Researcher: The target is a DUF3284 domain-containing protein from Streptococcus.

Target sequence: MTIELIPEEKQAFLDINFVERYEKFALARQFPEEKRNFEAIYKPAKVKELIESMGYTVTYNGREKFFRFSIAKDEATGLEAFLTIDVRTGRVELIWYVNKNDKPYAGTVLLSVARRLISLNYRIPYPHVRSYEELREVLEENISLYLEFFEALKKYQ

Starting minibinder: GLNNVPAKLRIQAAVLIRQAIENGISKDDPEKVVEEVAKEYELNGLTISEALQKRLKELVKLLQ

The predicted pose of the binder on its target:
């Protein structure tokens, strides 16, 4: 038995055609293992600077090696969208999570959305990056999609 | 406190705990809530140790 997405979360993912769009995004960013060399150029300070240059206030968890930042907050609904990213090896792990009035409300590791909407065996691979330019592209595309999800989620409040 | 659960895991678990309760598991049954959350992690490719499951039960109580 799987834990179901809550109804408004499920509908918001469906409204934005999340599975198809995220799958295209992830499949476009698959590379042979011998080209997965981002770890050699990875510096937490450079990732932080990149995210800050995009207009966000980001925190870095040095013990667990991930970055966290708010991408949107809506006072009327009390919703706030947070993104975490782990990219040390070039494999990009993204977690969307939304608080409502500072309490956990919605969100998940993105690959699990397809499993919960389509089938237990539906698997979308993690996207990979090979450079900071590719990381910017990943963040821009993912944040754009996340903002659409956030707007859709607000509609069901 | 909550520092005994890795922060990234706690973020994911907190939402899953809420979802499990919304799916009908009693909020007064942390054992069952964590059992379902651990199954979800297993489907994501992560096995949650017994020690960490115990700490997740504390998180269920704190989210009350």
């Amino acid at each position: 038995m799987t834990i179901e997405l809550i109804p408004e979360e499920k509908q918001a993912f469906l409204d934005i055609n999340f599975v198809e769009r995220y799958e295209k995004f992830a499949l476009a960013r698959q590379f042979p293992e011998e080209k997965r060399n981002f770890e050699a150029i990875y510096k937490p300070a450079k990732v932080k600077e990149l995210i800050e240059s995009m207009g966000y206030t980001v925190t870095y968890n040095g013990r667990e090696k991930f970055f966290r930042f708010s991408i949107a907050k809506d006072e009327a609904t009390g919703l706030e969208a947070f993104l975490t990213i782990d990219v040390r090896t070039g494999r990009v792990e993204l977690i969307w999570y939304v608080n409502k009035n500072d309490k956990p409300y919605a969100g998940t590791v993105l690959l699990s959305v397809a499993r919960r909407l389509i089938s237990l065996n539906y698997r979308i691979p993690y996207p990979h990056v090979r450079s900071y330019e590719e990381l910017r592209e990943v963040l821009e595309e993912n944040i754009s999609l996340y903002l659409e999800f956030f707007e859709a989620l607000k509609k069901y409040q | 406190g909550l520092n005994n659960v890795p922060a990234k895991l706690r973020i994911q678990a907190a939402v899953l705990i809420r979802q499990a309760i919304e799916n009908g598991i009693s909020k007064d049954d942390p054992e069952k809530v964590v059992e379902e959350v651990a199954k979800e992690y297993e489907l994501n490719g992560l096995t949650i140790s017994e020690a960490l499951q115990k700490r997740l039960k504390e998180l269920v109580k704190l989210l009350q």

Modeller: All structures and outcomes here are computed, and none has been confirmed by experiment.

Researcher: The first step is Q19H+E40D+Q64N. Binder Q19 hydrogen-bonds to target E9 and R116, E40 forms salt bridges with target R115 and R116, and Q64 has no stable contact. Is binding lost?

Modeller: Yes, predicted binding declines. H19 trades its partners for target I6 and the Y105 backbone, while D40 bridges only to R116. Either change could be responsible.

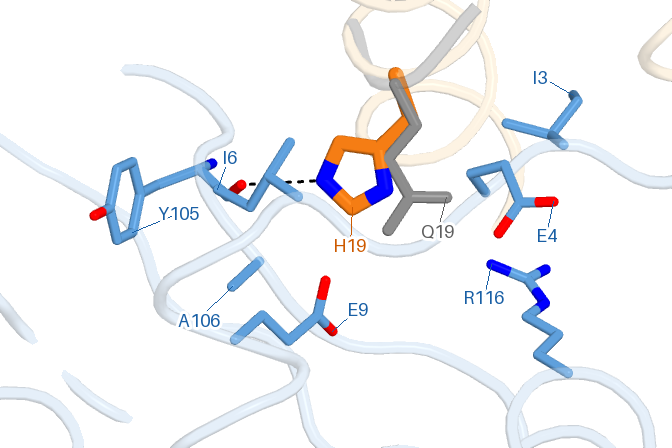
Q19H near target E9, Y105 and R116, with the old side chain gray, the new one orange and target residues blue. Only one of the repeated predictions is pictured each time, with dashes for its possible hydrogen bonds; only those that persist from model to model count as bonds in the text.

Researcher: My colleague thinks Q19N, which shortens that same helix 1 side chain, binds more poorly than the parent sequence. Is that true?

Modeller: Yes, the prediction agrees, and the binder has no reliable placement. Asparagine keeps the amide but may be too short to reach target E9 and R116.

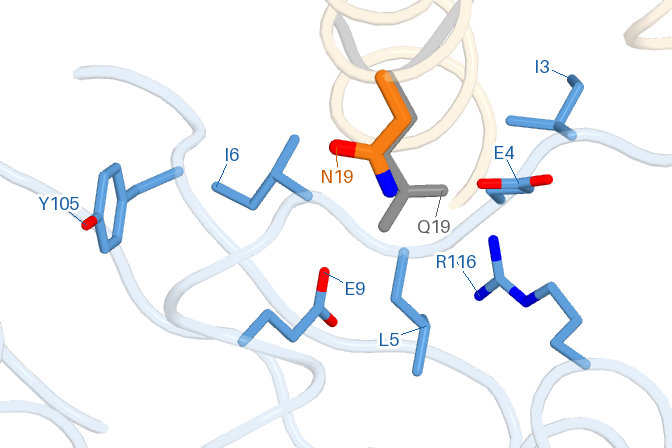
Q19N near target E9 and R116.

Researcher: Evaluate I11K+V15A+E40Q. Binder I11 rests against target Y97, V15 against A106 and G107, and E40 pairs with the two arginines.

Modeller: It probably underperforms the parent sequence by a wide margin, and its docking is uncertain. Two hydrophobic contacts and a charge change together, so the blame cannot be divided.

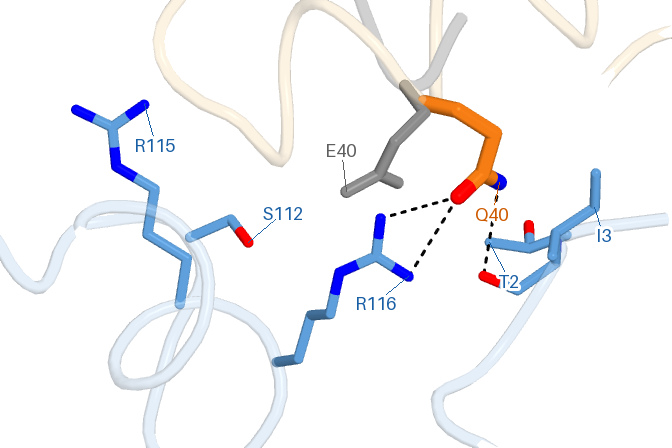
E40Q near target R115 and R116.

Researcher: Does I11N, at that contact with target Y97, cost binding?

Modeller: Yes, modelled binding falls. N11 still meets Y97 and adds a hydrogen bond to target N99, which apparently does not replace a hydrophobic side chain against the aromatic ring.

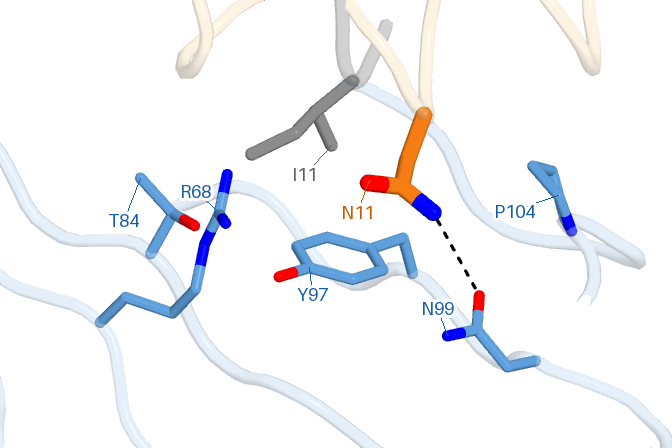
I11N near target Y97 and N99.

Researcher: Binder R18, in helix 1, lies against target Y105 and hydrogen-bonds to its backbone. Is my colleague right that R18N binds more poorly?

Modeller: No, it is predicted to bind far more strongly and becomes the parent sequence. N18 keeps the backbone bond and contacts target P104, while binder Q19 gains a bond to the target G107 backbone. The compact amide may let the helix sit more snugly against this strand.

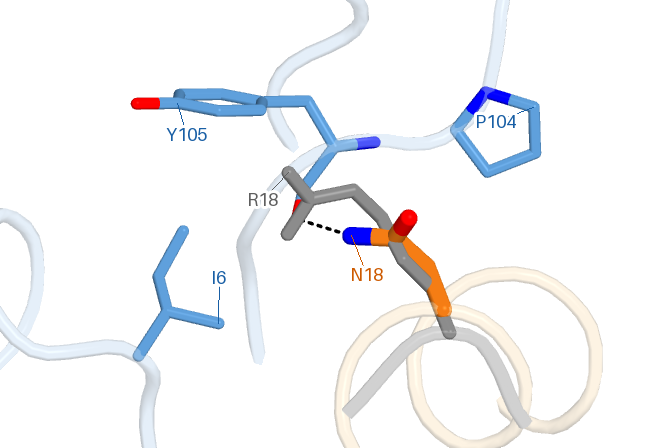
R18N near target P104 and Y105.

Researcher: How does A14G compare? Binder A14 touches target P104.

Modeller: It probably underperforms the parent sequence. G14 only grazes P104, and binder L16 loses target I3. Glycine removes a methyl group and tends to destabilize helices, and either effect could matter.

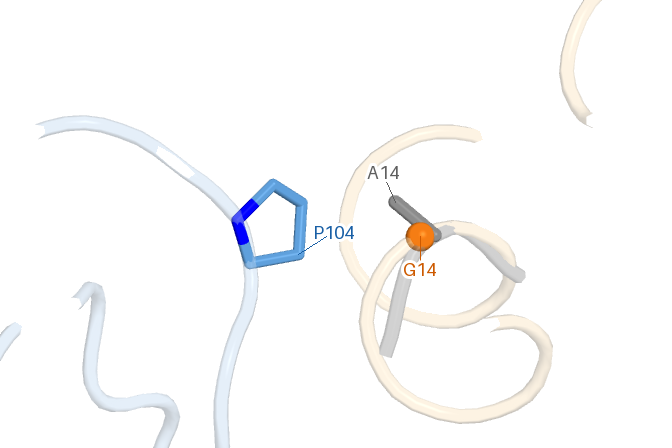
A14G near target P104.

Researcher: Is binding lost with Q19H alone, now that Q19 bonds to target E9, R116 and G107?

Modeller: Yes, predicted binding drops sharply, with no dependable binding mode. A rigid ring probably cannot reproduce the bonds of glutamine's flexible amide.

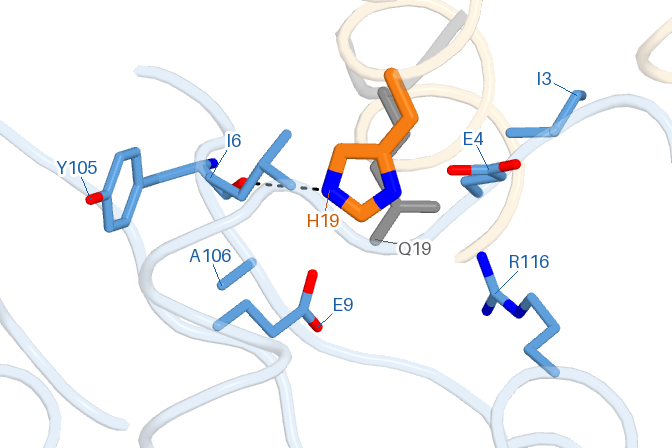
Q19H near target E9 and R116.

Researcher: Binder E40, in helix 2, bridges to target R115 and R116 and also leans on R116. My colleague expects weaker binding from E40D. Do you?

Modeller: Yes, the computed loss is large. Yet D40 keeps both salt bridges and gives up only the close packing with R116, so the contacts explain little.

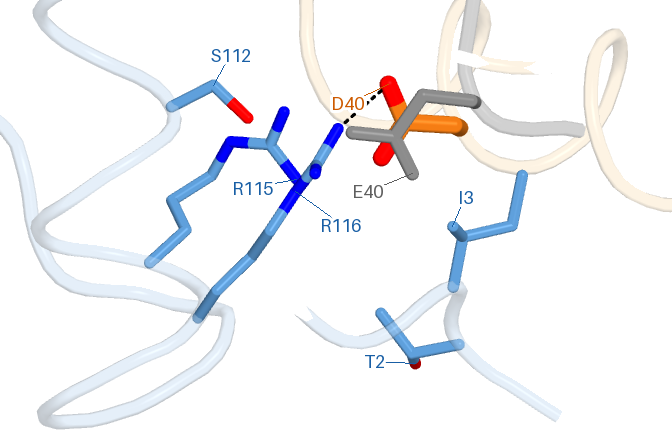
E40D near target R115 and R116.

Researcher: Evaluate A14G+N44D+L52I. Binder A14 touches target P104, N44 in helix 2 hydrogen-bonds to target R115, and L52 in helix 3 has no lasting target contact.

Modeller: It probably outperforms the parent sequence, and all three substitutions carry forward. D44 forms a salt bridge with R115 and a hydrogen bond to target S112. G14 hardly meets P104, I52 stays clear of the target, and binder N18 gains contact with target Y105. Since A14G alone was unfavorable, the others presumably compensate, but neither is isolated here.

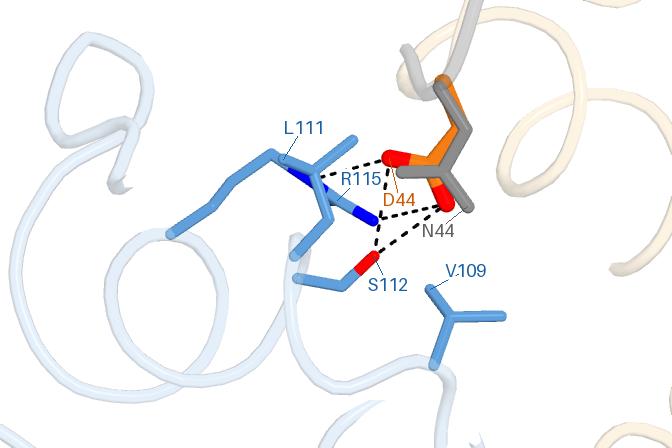
N44D near target S112 and R115.

Researcher: Binder N23, in helix 1, sits against target E4 and bonds to its backbone. Is binding lost with N23Q?

Modeller: Yes, a steep decline is predicted. Q23 keeps that bond and adds target I3, but binder N18 loses its packing with target Y105. The extra length may nudge the helix out of position.

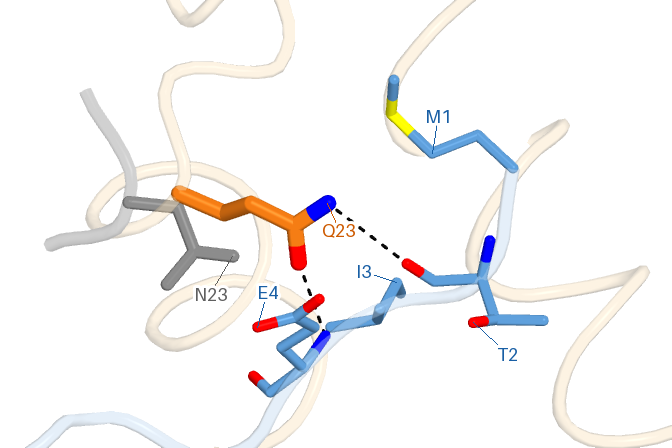
N23Q near target I3 and E4.

Researcher: Binder Q19 now touches target I6 alongside its three hydrogen-bond partners. Does Q19H bind more poorly in this background, as my colleague thinks?

Modeller: Yes, far more poorly in the prediction. H19 contacts target L5, I6 and the Y105 backbone, but the bonds to E9, R116 and G107 disappear. That network seems to need glutamine.

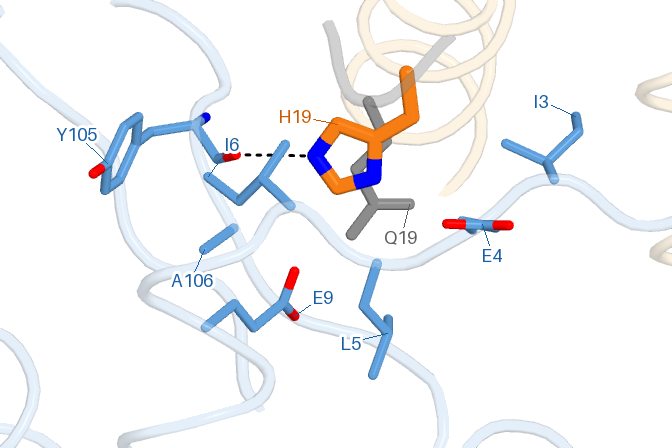
Q19H near target L5, I6, E9 and Y105.

Researcher: Evaluate E40D in the present parent sequence, where E40 still pairs with target R115 and R116.

Modeller: It probably matches the parent sequence, which stays unchanged. D40 loses R116 but holds R115 through a salt bridge and a backbone hydrogen bond. The cost of shortening this acid appears to depend on context, perhaps on having binder D44 nearby.

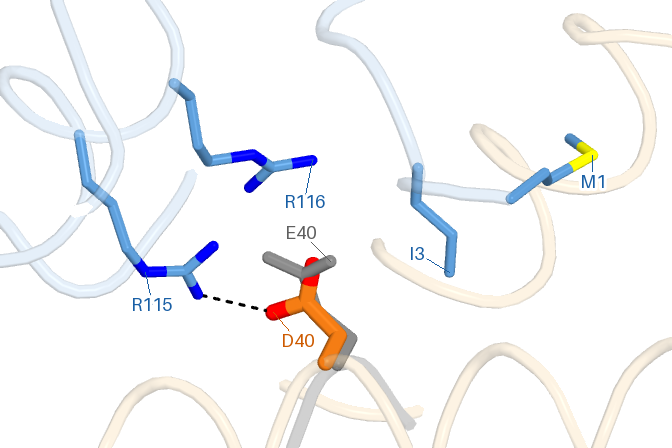
E40D near target R115 and R116.

Researcher: Binder L16 brushes target I3 and R116, E22 touches I6, and E36 in helix 2 meets T2 and I3. Is binding lost with L16A+E22D+E36A?

Modeller: Yes, modelled binding falls greatly. A36 retains I3, while A16 and D22 make only faint contact. Binder N18 also lets go of target Y105, and V15 of G107. Trimming three side chains along the target's N-terminal loop may loosen the wider interface.

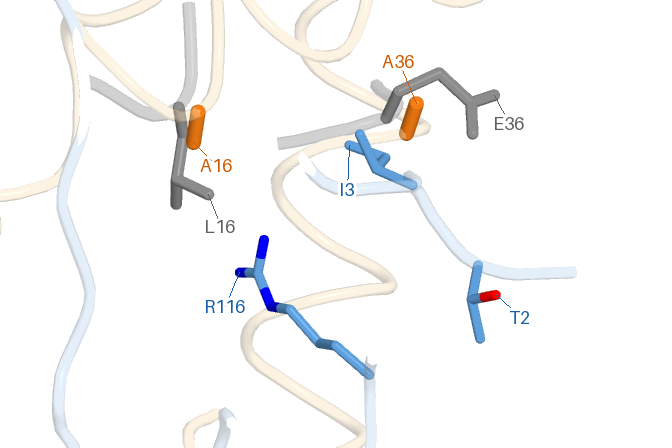
E36A and L16A near target T2, I3 and R116.

Researcher: My colleague expects A7Q+L16K+L63I to bind more poorly. Binder A7 touches target F66 and bonds through its backbone to E64, L16 skims target I3 and R116, and L63 meets P104. Is that so?

Modeller: Yes, predicted binding is much weaker and the arrangement unresolved. Lysine near target R116 could be repelled, though no single substitution can be blamed.

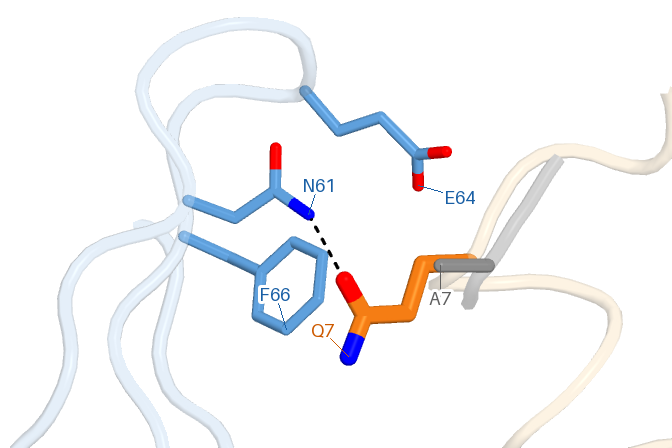
A7Q near target N61, E64 and F66.

Researcher: Evaluate A7E, at that same helix 1 position beside target E64 and F66.

Modeller: It probably outperforms the parent sequence and replaces it. E7 keeps both contacts and reaches target N61 with a new hydrogen bond, which seems to outweigh the nearby negative charge of E64.

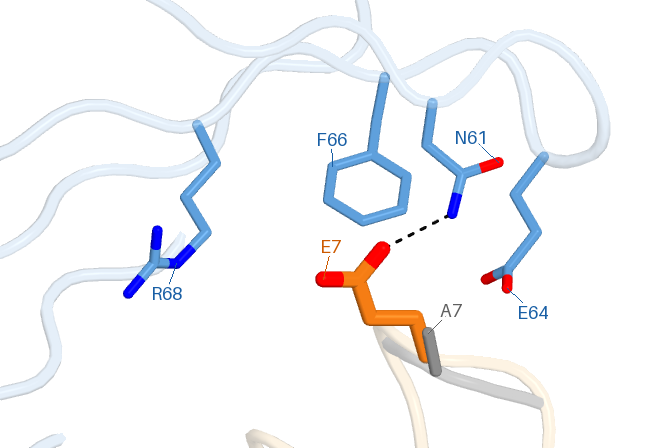
A7E near target N61, E64 and F66.

Researcher: Binder I25, in a loop, touches target M1. Does I25N cost binding?

Modeller: Yes, predicted binding declines. N25 has no persistent target contact, and binder D44 loses its bond to target S112. A polar amide is probably a poor partner for methionine.

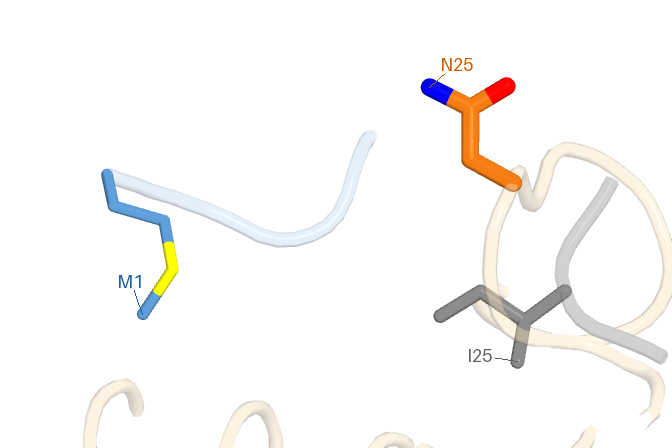
I25N near target M1.

Researcher: Binder N3, in the opening loop, only brushes target R63. Is my colleague right that N3D binds more poorly?

Modeller: No, computed binding is comparable, and the parent sequence stays. D3 forms no lasting salt bridge, perhaps because this end of the chain is mobile.

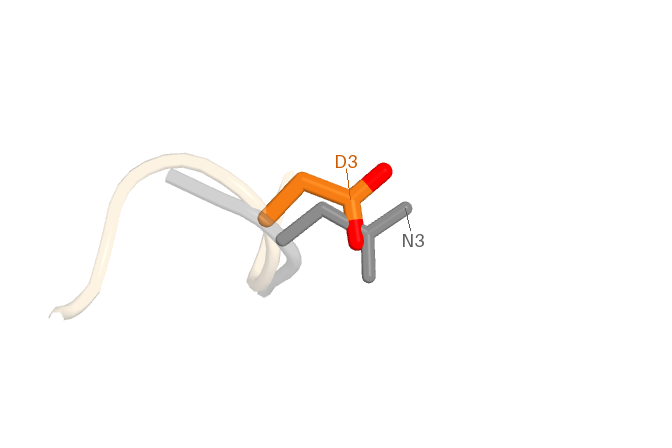
N3D, with no target residue close enough to be drawn.

Researcher: Evaluate E7F+E40Q+L43D. Binder E7 contacts target N61, E64 and F66. E40 engages target I3 and both arginines, and L43 lies against R115 and makes a backbone bond with R123.

Modeller: It probably falls far below the parent sequence, with no trustworthy placement. A hydrogen-bonding side chain, a bridging charge and a hydrophobic contact go at once, and any could matter.

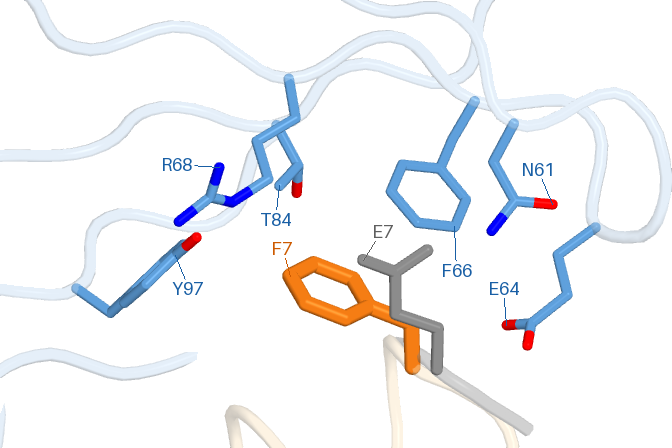
E7F near target N61, E64 and F66.

Researcher: Is binding lost with D44N, given that binder D44 engages target S112 and R115?

Modeller: No, it is predicted to be preserved, and D44 stays. N44 still hydrogen-bonds to R115, although binder E40 loses target I3. The charge at 44 thus seems dispensable here, so the earlier triple substitution's gain cannot simply be credited to that salt bridge.

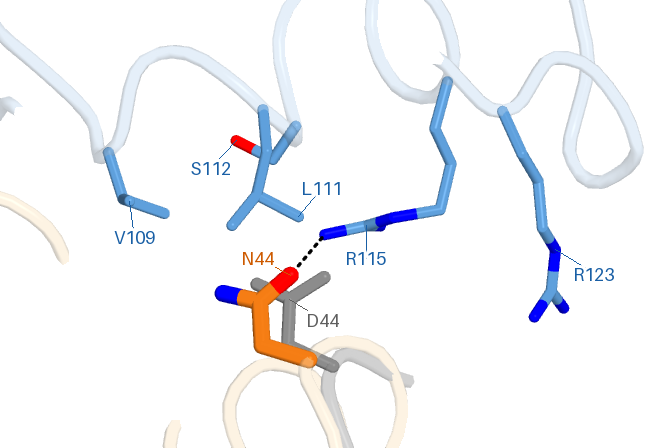
D44N near target S112 and R115.

Researcher: Which design is best overall?

Modeller: The one carrying A7E+A14G+R18N+N44D+L52I, with a confidently modelled interface and far better predicted binding than the start.

Final sequence: GLNNVPEKLRIQAGVLINQAIENGISKDDPEKVVEEVAKEYELDGLTISEAIQKRLKELVKLLQ

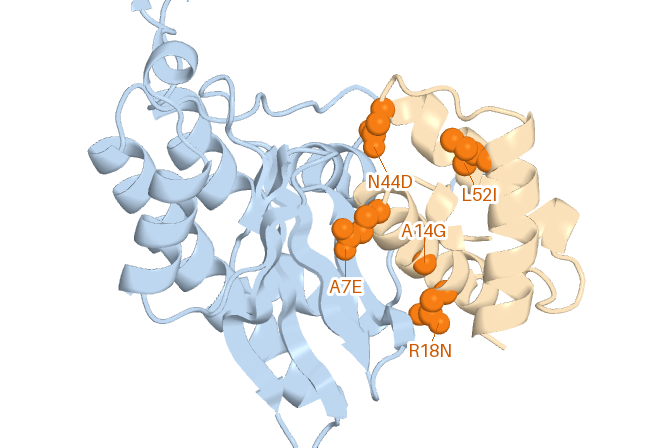
The final complex, with the target pale blue, the binder pale orange and side chains that differ from the start as orange spheres.

Researcher: What does this target want from a binder?

Modeller: The predictions favor a first helix with polar side chains of particular lengths: glutamate at 7 for target N61, asparagine at 18 for P104 and Y105, glutamine at 19 for E9, R116 and G107, and asparagine at 23 for the E4 backbone. They favor hydrophobic residues at binder 11 and 25, against target Y97 and M1. Binder K8, pairing with target D86, and V15, against A106 and G107, also sit in the interface, though neither is varied alone.

On helix 2, glutamate at 40 is the safer partner for target R115 and R116, while 44 accepts aspartate or asparagine. The predictions disfavor histidine or asparagine at 19, glutamine at 23, asparagine at 11 or 25, glycine at 14 as a lone change, and jointly trimming the side chains that face the target's N-terminal loop.